# Shaping a minibinder against Blastomyces prefoldin subunit 6

The starting design was a helical minibinder of 93 residues that laid its fifth helix against two helical stretches of the target, prefoldin subunit 6 from Blastomyces. All structures and outcomes here were computed rather than measured, with changes in binding read from how a structure prediction model scored each variant's interface.

Target sequence: MASQNKSLSDDINDELKAKLEEQQQLQQKALELEEFIESLEAQIPELKLLSSSARKSRGLRDIGETMTPEQEIRKYQAELQAINEKIVALQHATVLLSQGN

Starting design: SRIRAKRLVRREVERLAKLAKTPEDKKIILEYGKKIEEFIKDPKELKKVAKAVKKVRKALERGEFDPTPLLGLSKESYFAAALVLAQVYLAMQ

This is the structural model for those sequences.
């Protein structure tokens, strides 16, 4: 039968709550990342002149090799795009989970 | 028969699981797929689920969000299918 004392309706509500919470968290993360990217873009000419350690103090990160400021910003832009795509997927999931009511 | 209807559902769930980008998400989809077989006893209803899920899968493969085929299902069948498909949308990311 159903898992101990759980109905499909309970499973739906549990998943809906989890997806809505995750959506809220990702929306906040996307907002913060967008603001960070905009700040870095405003500083591109200065960033090109900085050493690796000075870049790190501004929140930029070296991964193996030194990246140009534009390459680092493009990395964060790709991360933001992935977050936004996941938010859309969560919106579709919550529509599915809420329509049976 | 119920055995044949369960196989049709299982096949469609396996096809959905192939859309997942990670083995972890594939496993989750397969686990939720077993709930369809567990909760839906009527073979005619199971066949309806398999058909509806197939249509939603085909729309997904075109990049479309179209849950309309599910609206003809019983409430319990809708819930079971929705649990699976919600995970699929996430797993494709």
């Amino acid at each position: 039968m159903a898992s101990q004392n759980k109905s499909l309706s309970d499973d739906i509500n549990d998943e809906l709550k989890a997806k809505l919470e995750e959506q809220q968290q990702l929306q906040q993360k996307a907002l913060e990342l967008e603001e960070f990217i905009e700040s870095l873009e405003a500083q591109i000419p200065e960033l090109k002149l900085l050493s690796s350690s000075a870049r790190k103090s501004r929140g930029l990160r070296d991964i193996g090799e030194t990246m140009t400021p534009e390459q680092e910003i493009r990395k964060y832009q790709a991360e933001l795009q992935a977050i936004n795509e996941k938010i859309v997927a969560l919106q579709h999931a919550t529509v599915l989970l809420s329509q049976g009511n | 028969s119920r055995i044949r209807a369960k196989r049709l559902v299982r096949r469609e769930v396996e096809r959905l699981a192939k859309l997942a980008k990670t083995p972890e998400d594939k496993k989750i989809i397969l686990e939720y797929g077993k709930k369809i077989e567990e909760f839906i006893k009527d073979p005619k209803e199971l066949k309806k689920v398999a058909k509806a899920v197939k249509k939603v899968r085909k729309a997904l493969e075109r990049g479309e969000f179209d849950p309309t085929p599910l609206l003809g299902l019983s409430k319990e069948s809708y819930f079971a299918a929705a649990l699976v498909l919600a995970q699929v949308y996430l797993a494709m990311q």

Along that fifth helix, binder Phe79 lay against target Leu8, Ser9, Ile12 and Gly100, and binder Leu83 against target Asp11, Ile12 and Glu15. The binder's Ala82, Ala86 and Tyr89 covered the target patch formed by His92, Ala93, Leu96 and Leu97. From the binder's second helix, Tyr32 hydrogen-bonded to target Glu15, Lys35 paired with target Asp11, and Phe39 rested on target Leu8. Each round mutated the working design, meaning the best one found up to that point.

## Along the fifth helix

Round 1 combined Leu85→Asn and Tyr89→Ser in the binder, and the variant was predicted to bind far worse. Tyr89 had lain against target His92 and Leu96, while Leu85 only grazed that leucine. The variant could not be placed reliably on the target. Two small polar side chains probably made a poor cover for this largely nonpolar patch, though their effects could not be separated.

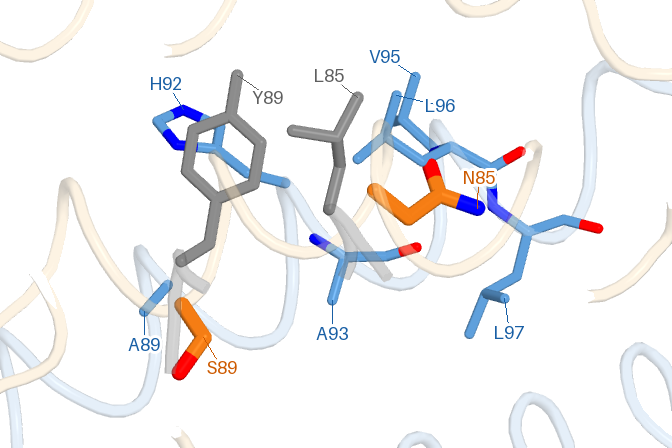
Tyr89→Ser and Leu85→Asn laid onto the earlier design's pose near target His92 and Leu96, with old side chains gray, new ones orange and target residues blue. Only one of the repeated predictions is pictured each time, with dashes for its possible hydrogen bonds; the text follows the consensus of the predictions, so the two can differ.

Round 2, Phe79→Tyr with Leu90→Glu, was favored by the calculation. Tyr79 kept the phenylalanine's packing and added a hydrogen bond to the backbone of target Gly100. Glu90 gave up contact with target Ala89 but stayed against the target's own Leu90 and formed a salt bridge with target Lys19, despite the like charge of target Glu22 nearby. Either new polar interaction could have helped, and both mutations entered the working design.

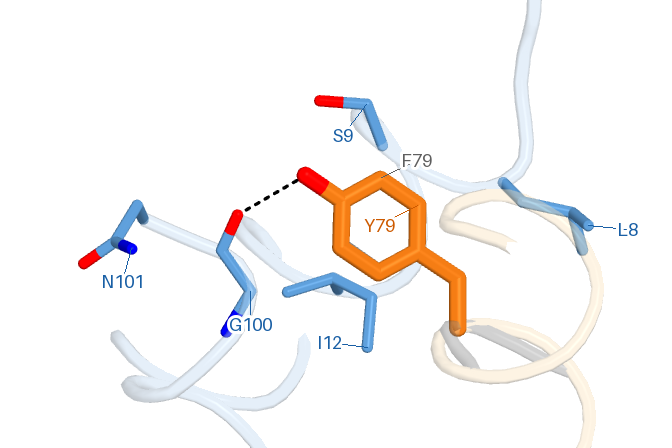
Phe79→Tyr beside target Leu8, Ser9, Ile12 and Gly100.

In round 3, Leu83→Ile and Gln93→Pro proved far inferior by the score. Leu83 had fitted against target Asp11, Ile12 and Glu15, and the terminal Gln93 against target Glu85, Lys86 and Ala89. No dependable complex emerged. Isoleucine branches close to the backbone and may have fitted badly, or proline may have distorted the binder's end.

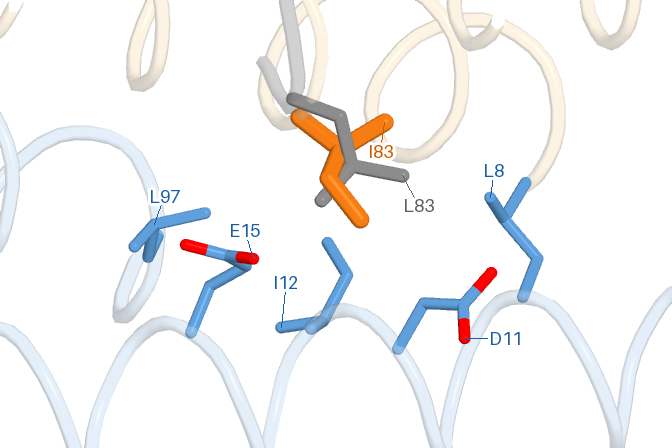
Leu83→Ile among target Asp11, Ile12 and Glu15.

Leu70→Trp and Gln87→Tyr, in round 4, gave what was expected to be a much weaker binder. Leu70 had only brushed target Leu96, and Gln87 had hydrogen-bonded to target Glu15. The variant's position was uncertain, so crowding by the larger aromatic rings remained only a plausible explanation.

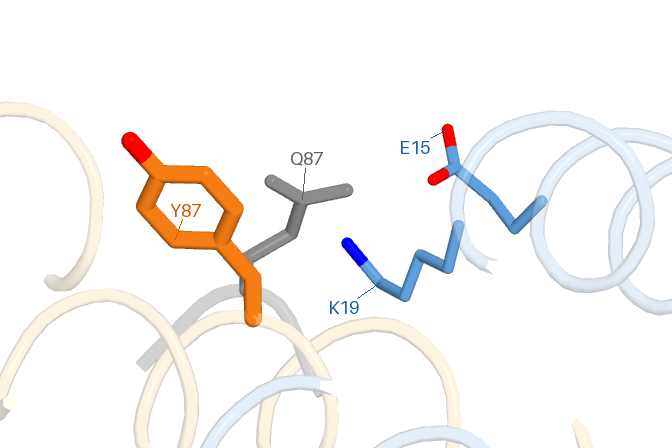
Gln87→Tyr near target Glu15 and Lys19.

## Around target Leu8 and Ser9

Round 5 introduced Ser74→Asp and Tyr79→Lys, and this variant was predicted to bind better. Binder position 74, in a loop, made no lasting target contact with either side chain. Lys79 still lay along target Leu8, Ile12 and Gly100, but hydrogen-bonded to target Ser9 instead of the Gly100 backbone. A long aliphatic stem with a polar tip seemed to suit this site, although an indirect effect of Asp74 was also possible. Binder Phe65 lost its packing against target Val95 and Leu96. Both mutations were carried forward alongside Glu90.

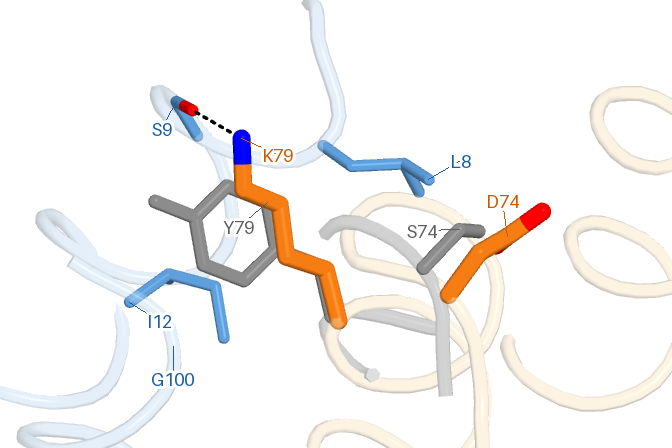
Tyr79→Lys and Ser74→Asp with target Leu8, Ser9, Ile12 and Gly100.

Round 6 paired Phe39→Ile with Glu76→Lys and was disfavored by the calculation. Ile39 still met target Leu8 and also reached target Gln4, but Lys76 only skimmed the leucine on which Glu76 had rested. Farther away, binder Phe65 regained its lost contacts while binder Tyr89 left target Ala93. A looser cover over target Leu8 may have been the cost.

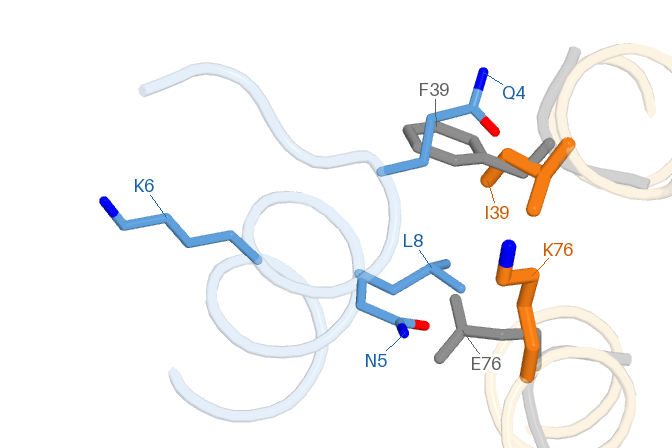
Phe39→Ile and Glu76→Lys near target Gln4, Asn5 and Leu8.

## The flanks at target His92 and Glu15

With Phe65→Ala and Tyr89→Val, the round 7 variant was inferior by the score. Ala65 kept target His92 but no longer reached target Ala89. Val89 touched only that alanine, whereas the tyrosine had spanned target His92, Ala93 and Leu96. Binder Ala82 also came away from target Leu96. The shorter side chains apparently left too much of this patch uncovered.

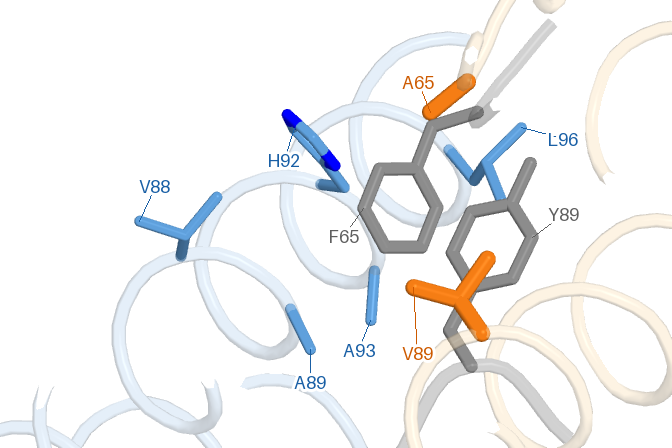
Tyr89→Val and Phe65→Ala facing target Ala89, His92, Ala93 and Leu96.

Tyr32→Phe and Lys75→Gly left predicted binding about the same in round 8, and the working design stayed as it was. Phe32 remained against target Glu15 but lost the hydrogen bond to it and the contact with target Asp11. Gly75 gave up only a glancing touch on target Asn101. Neither the tyrosine hydroxyl nor this lysine appeared to contribute much.

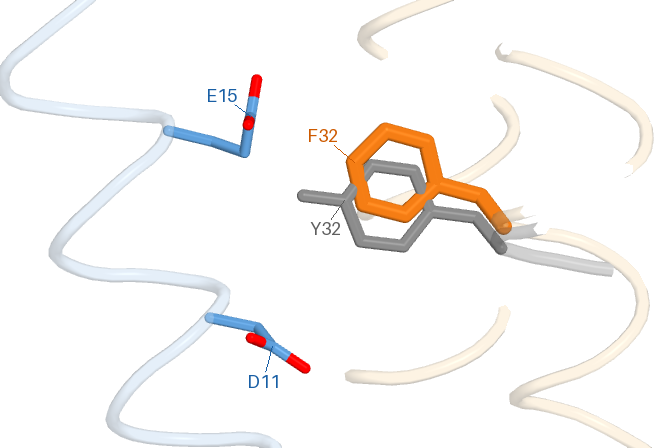
Tyr32→Phe beside target Asp11 and Glu15.

Round 9 tried Tyr32→Ala with Ala80→Lys, which the calculation strongly disfavored. Ala32 had no steady hold on the target, and the salt bridge from binder Lys35 to target Asp11 disappeared. Lys80 rested on target Leu8, as the alanine had. Removing the ring may have loosened the second helix's support, or the bulky, charged lysine may have been unwelcome beside that leucine.

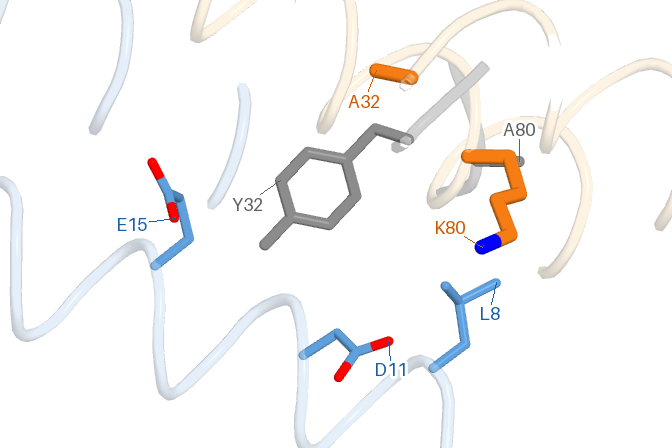
Tyr32→Ala and Ala80→Lys with target Leu8, Asp11 and Glu15.

In round 10, Leu70→Met and Gln87→Ile were expected to make a weaker binder. Methionine, like leucine, scarcely reached target Leu96. Gln87 by now hydrogen-bonded to target Lys19 in the working design, and isoleucine merely brushed that residue. Depriving a charged group of its polar partner was the more visible candidate for the loss.

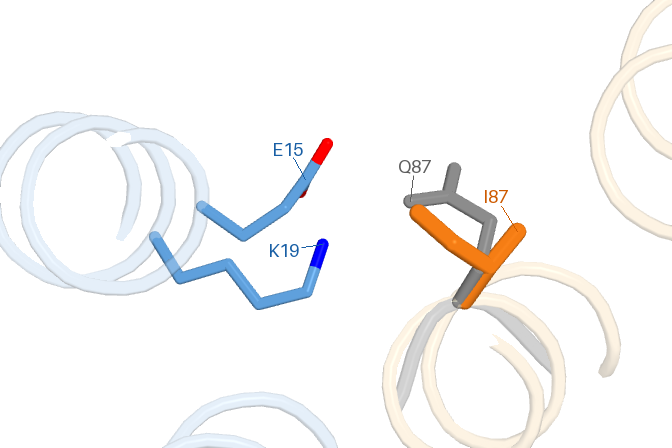
Gln87→Ile near target Glu15 and Lys19.

## The central face and its charged edge

Round 11, Lys79→Gln with Ala86→Leu, was far inferior by the score. Gln79 preserved the hydrogen bond to target Ser9 but lost target Gly100. Ala86 had nestled against target Ala93 and Leu97, whereas leucine left Ala93 and reached across to target Glu15. Binder Tyr32 and Leu83 both lost contact with that glutamate, suggesting that the added bulk disturbed the neighbouring fit.

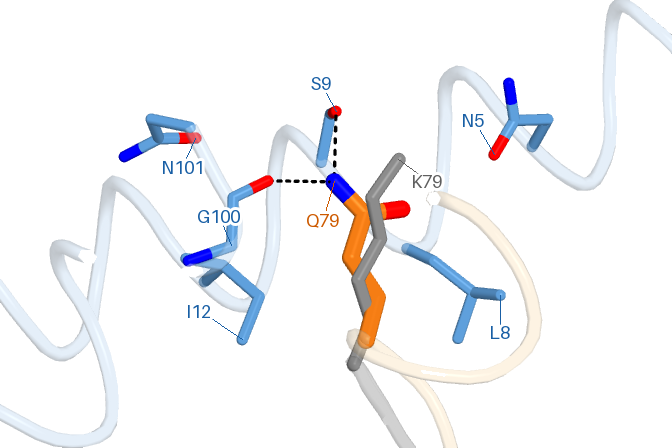
Lys79→Gln among target Leu8, Ser9, Ile12 and Gly100.

Glu76→Lys accompanied Ala86→Leu in round 12, and predicted binding was much worse. The replaced residues had touched target Leu8 and target Ala93 and Leu97, respectively, and the variant found no convincing way to sit. Crowding at binder position 86 was again plausible, but Lys76 had also appeared in a disfavored pair.

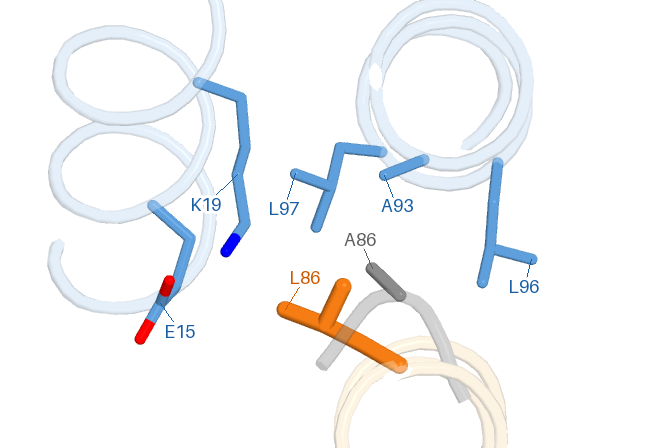
Ala86→Leu near target Glu15, Ala93 and Leu97.

Round 13 brought Tyr78→Leu and Glu90→Lys, a combination predicted to bind worse. Leu78 still lay against target Gln99 and Gly100 but could not make the tyrosine's hydrogen bonds to target Gln99 and the Leu96 backbone. Lys90 touched target Lys19, putting a positive charge where a salt bridge had been. Both mutations removed polar interactions, and either could have accounted for the decline.

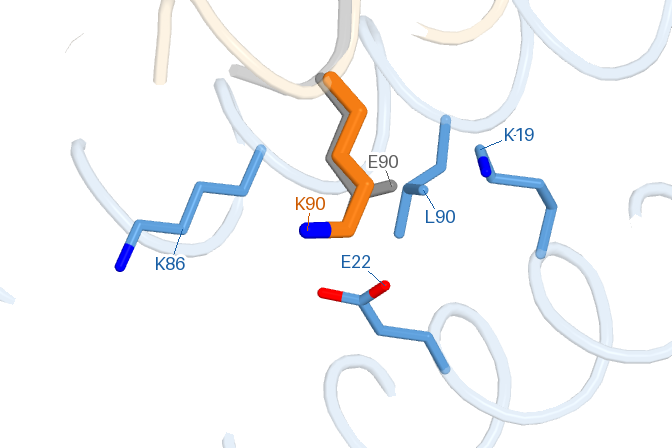
Glu90→Lys facing target Lys19, Glu22, Lys86 and Leu90.

Ala82→Trp and Ala86→Leu were heavily disfavored by the calculation in round 14. The two alanines had sat directly against target Leu96, Ala93 and Leu97, and their replacement left no trustworthy bound arrangement. The helices probably approached too closely here for large side chains. Every variant carrying Leu86 had fared far worse, although that mutation was never made alone.

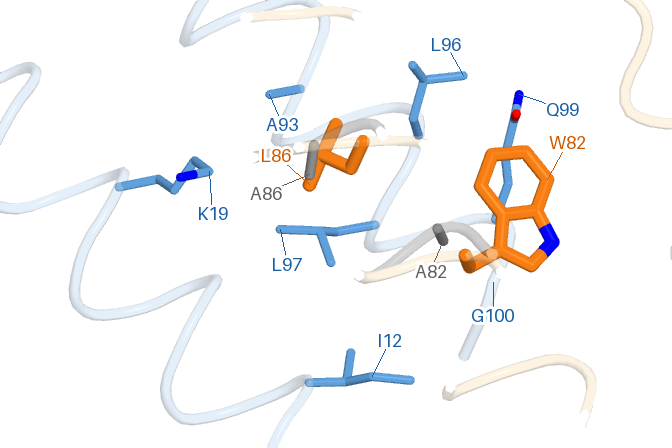
Ala86→Leu and Ala82→Trp against target Ala93, Leu96 and Leu97.

Round 15 made Tyr32→Glu and Tyr89→Leu, came out about level by the score, and was not adopted. Glu32 made no persistent target contact. Leu89 reproduced the tyrosine's packing on target His92, Ala93 and Leu96, and binder Phe65 regained target Leu96. Unless opposing effects cancelled, position 89 needed hydrophobic reach more than aromaticity, and Tyr32's contacts were dispensable. That shifted suspicion in round 9 toward Lys80.

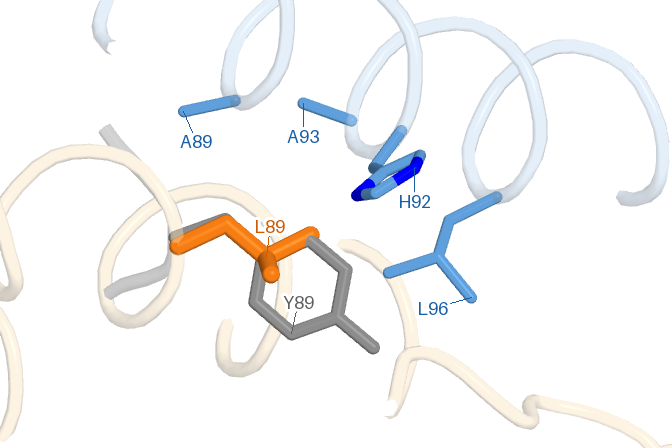
Tyr89→Leu over target His92, Ala93 and Leu96.

For round 16, Ala82→Tyr and Glu90→Tyr, a much weaker binder was expected. Ala82 had sat on target Leu96, while Glu90 had paired with target Lys19 and leaned on target Lys86 and Leu90. The new complex was too uncertain to read, but a ring in a tight space and the loss of the carboxylate were both reasonable suspects.

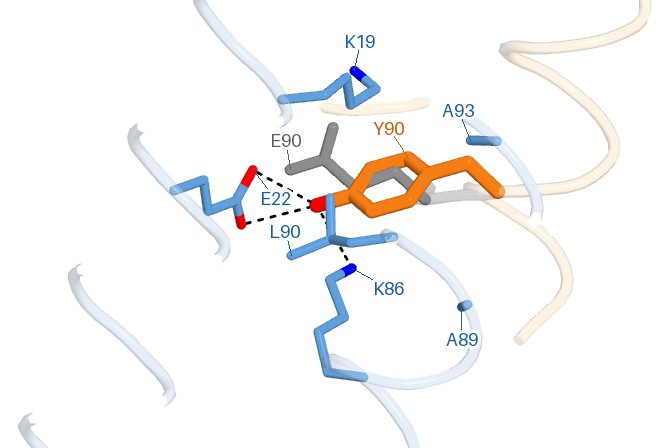
Glu90→Tyr near target Lys19, Glu22, Lys86 and Leu90.

## From target Leu96 across to Asp11

Lys79→Gln and Leu85→Trp, in round 17, were predicted to make binding far worse. Gln79 kept the lysine's contacts and added a hydrogen bond to the backbone of target Gly100. Trp85 settled onto target Leu96, which leucine had only grazed, while binder Tyr89 shifted from target Ala93 and Leu96 toward target Ala89 and a hydrogen bond with target His92. The tryptophan may have displaced it, but the contacts did not explain so large a drop.

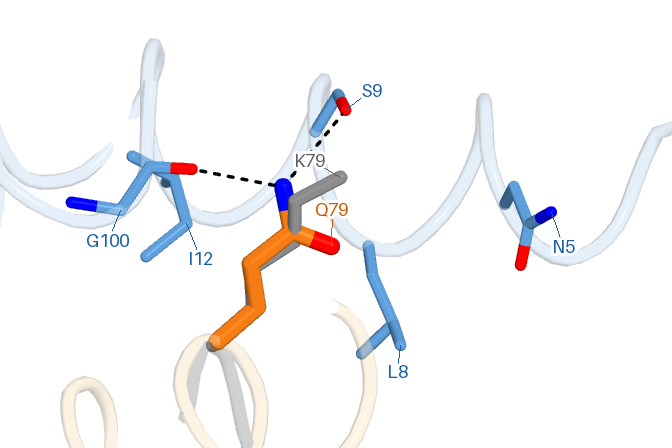
Lys79→Gln beside target Leu8, Ser9, Ile12 and Gly100.

Round 18 joined Tyr78→Thr to Leu85→Gln and was markedly inferior by the score. Thr78 kept only its packing on target Gln99, losing target Gly100 and the tyrosine's hydrogen bonds. Gln85 stayed at the fringe of target Leu96, and binder Ala82 lost contact with that residue. Every pair that replaced Leu85 had fallen steeply, so it may have supported the binder's own packing despite its marginal target contact.

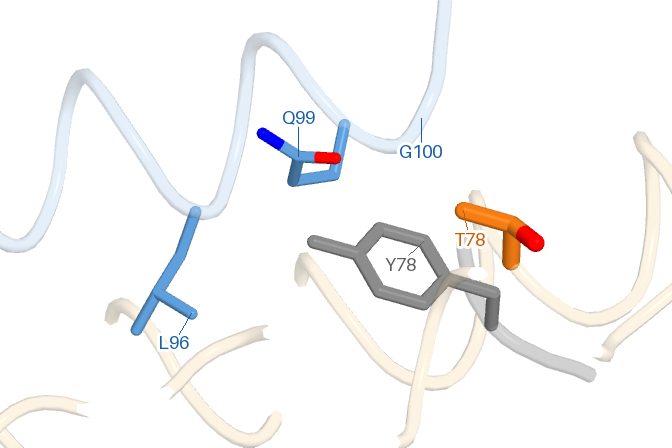
Tyr78→Thr with target Leu96, Gln99 and Gly100.

In round 19, Leu83→Arg with Glu90→Asp was disfavored by the calculation. Arg83 formed salt bridges with target Asp11 and Glu15, and Asp90 with target Lys19 and Lys86. However, position 83 no longer touched target Ile12, and binder Lys35 lost its pairing with target Asp11. The new charge pairs perhaps failed to repay the lost hydrophobic contact and the cost of stripping water from charged groups.

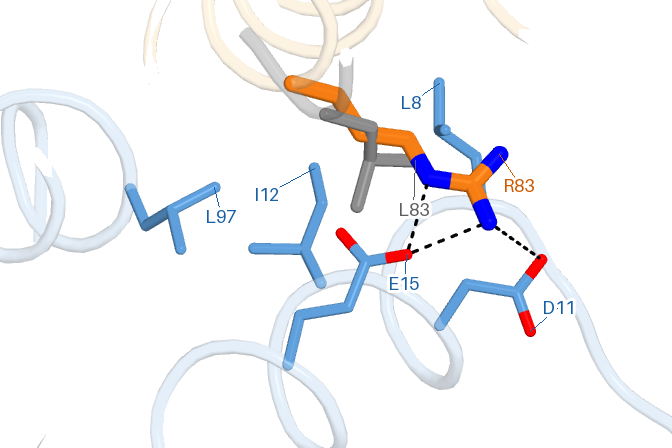
Leu83→Arg among target Asp11, Ile12 and Glu15.

## What this target wants from a binder

The best design overall came from round 5. It differed from the start by Ser74→Asp, Phe79→Lys and Leu90→Glu, and was predicted to bind far better, with a confidently modelled interface.

Final design: SRIRAKRLVRREVERLAKLAKTPEDKKIILEYGKKIEEFIKDPKELKKVAKAVKKVRKALERGEFDPTPLLGLDKESYKAAALVLAQVYEAMQ

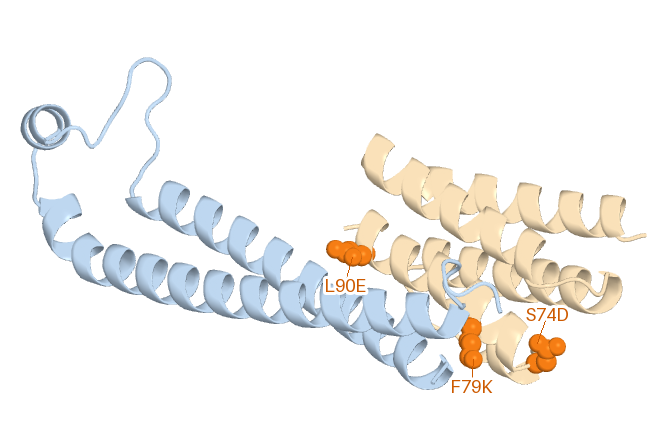
The whole final complex, with the target pale blue, the binder pale orange and side chains that differ from the start as orange spheres.

The predictions favored a closely seated fifth helix with a nonpolar middle and polar ends, though the paired mutations left each position's preference an inference. In the middle, that meant small side chains at binder positions 80, 82 and 86, leucine at 83 against target Ile12, and leucine retained at 85. Binder position 89 did best with tyrosine or leucine, long enough to span target His92, Ala93 and Leu96.

At one end, the calculation preferred binder Tyr78 for its hydrogen bonds to target Gln99 and the Leu96 backbone, and binder Lys79 lying along target Leu8 and Ile12 while bonding to Ser9. At the other, it preferred polar Gln87 and acidic Glu90 facing target Lys19. Binder positions 32 and 75 appeared more tolerant.

The changes to avoid, by these predictions, were bulk at the closely packed alanines, short side chains at binder positions 78 and 89, and loss of the polar partners of target Lys19. Extra hydrogen bonds or salt bridges brought no predicted gain when the central packing was disturbed along with them.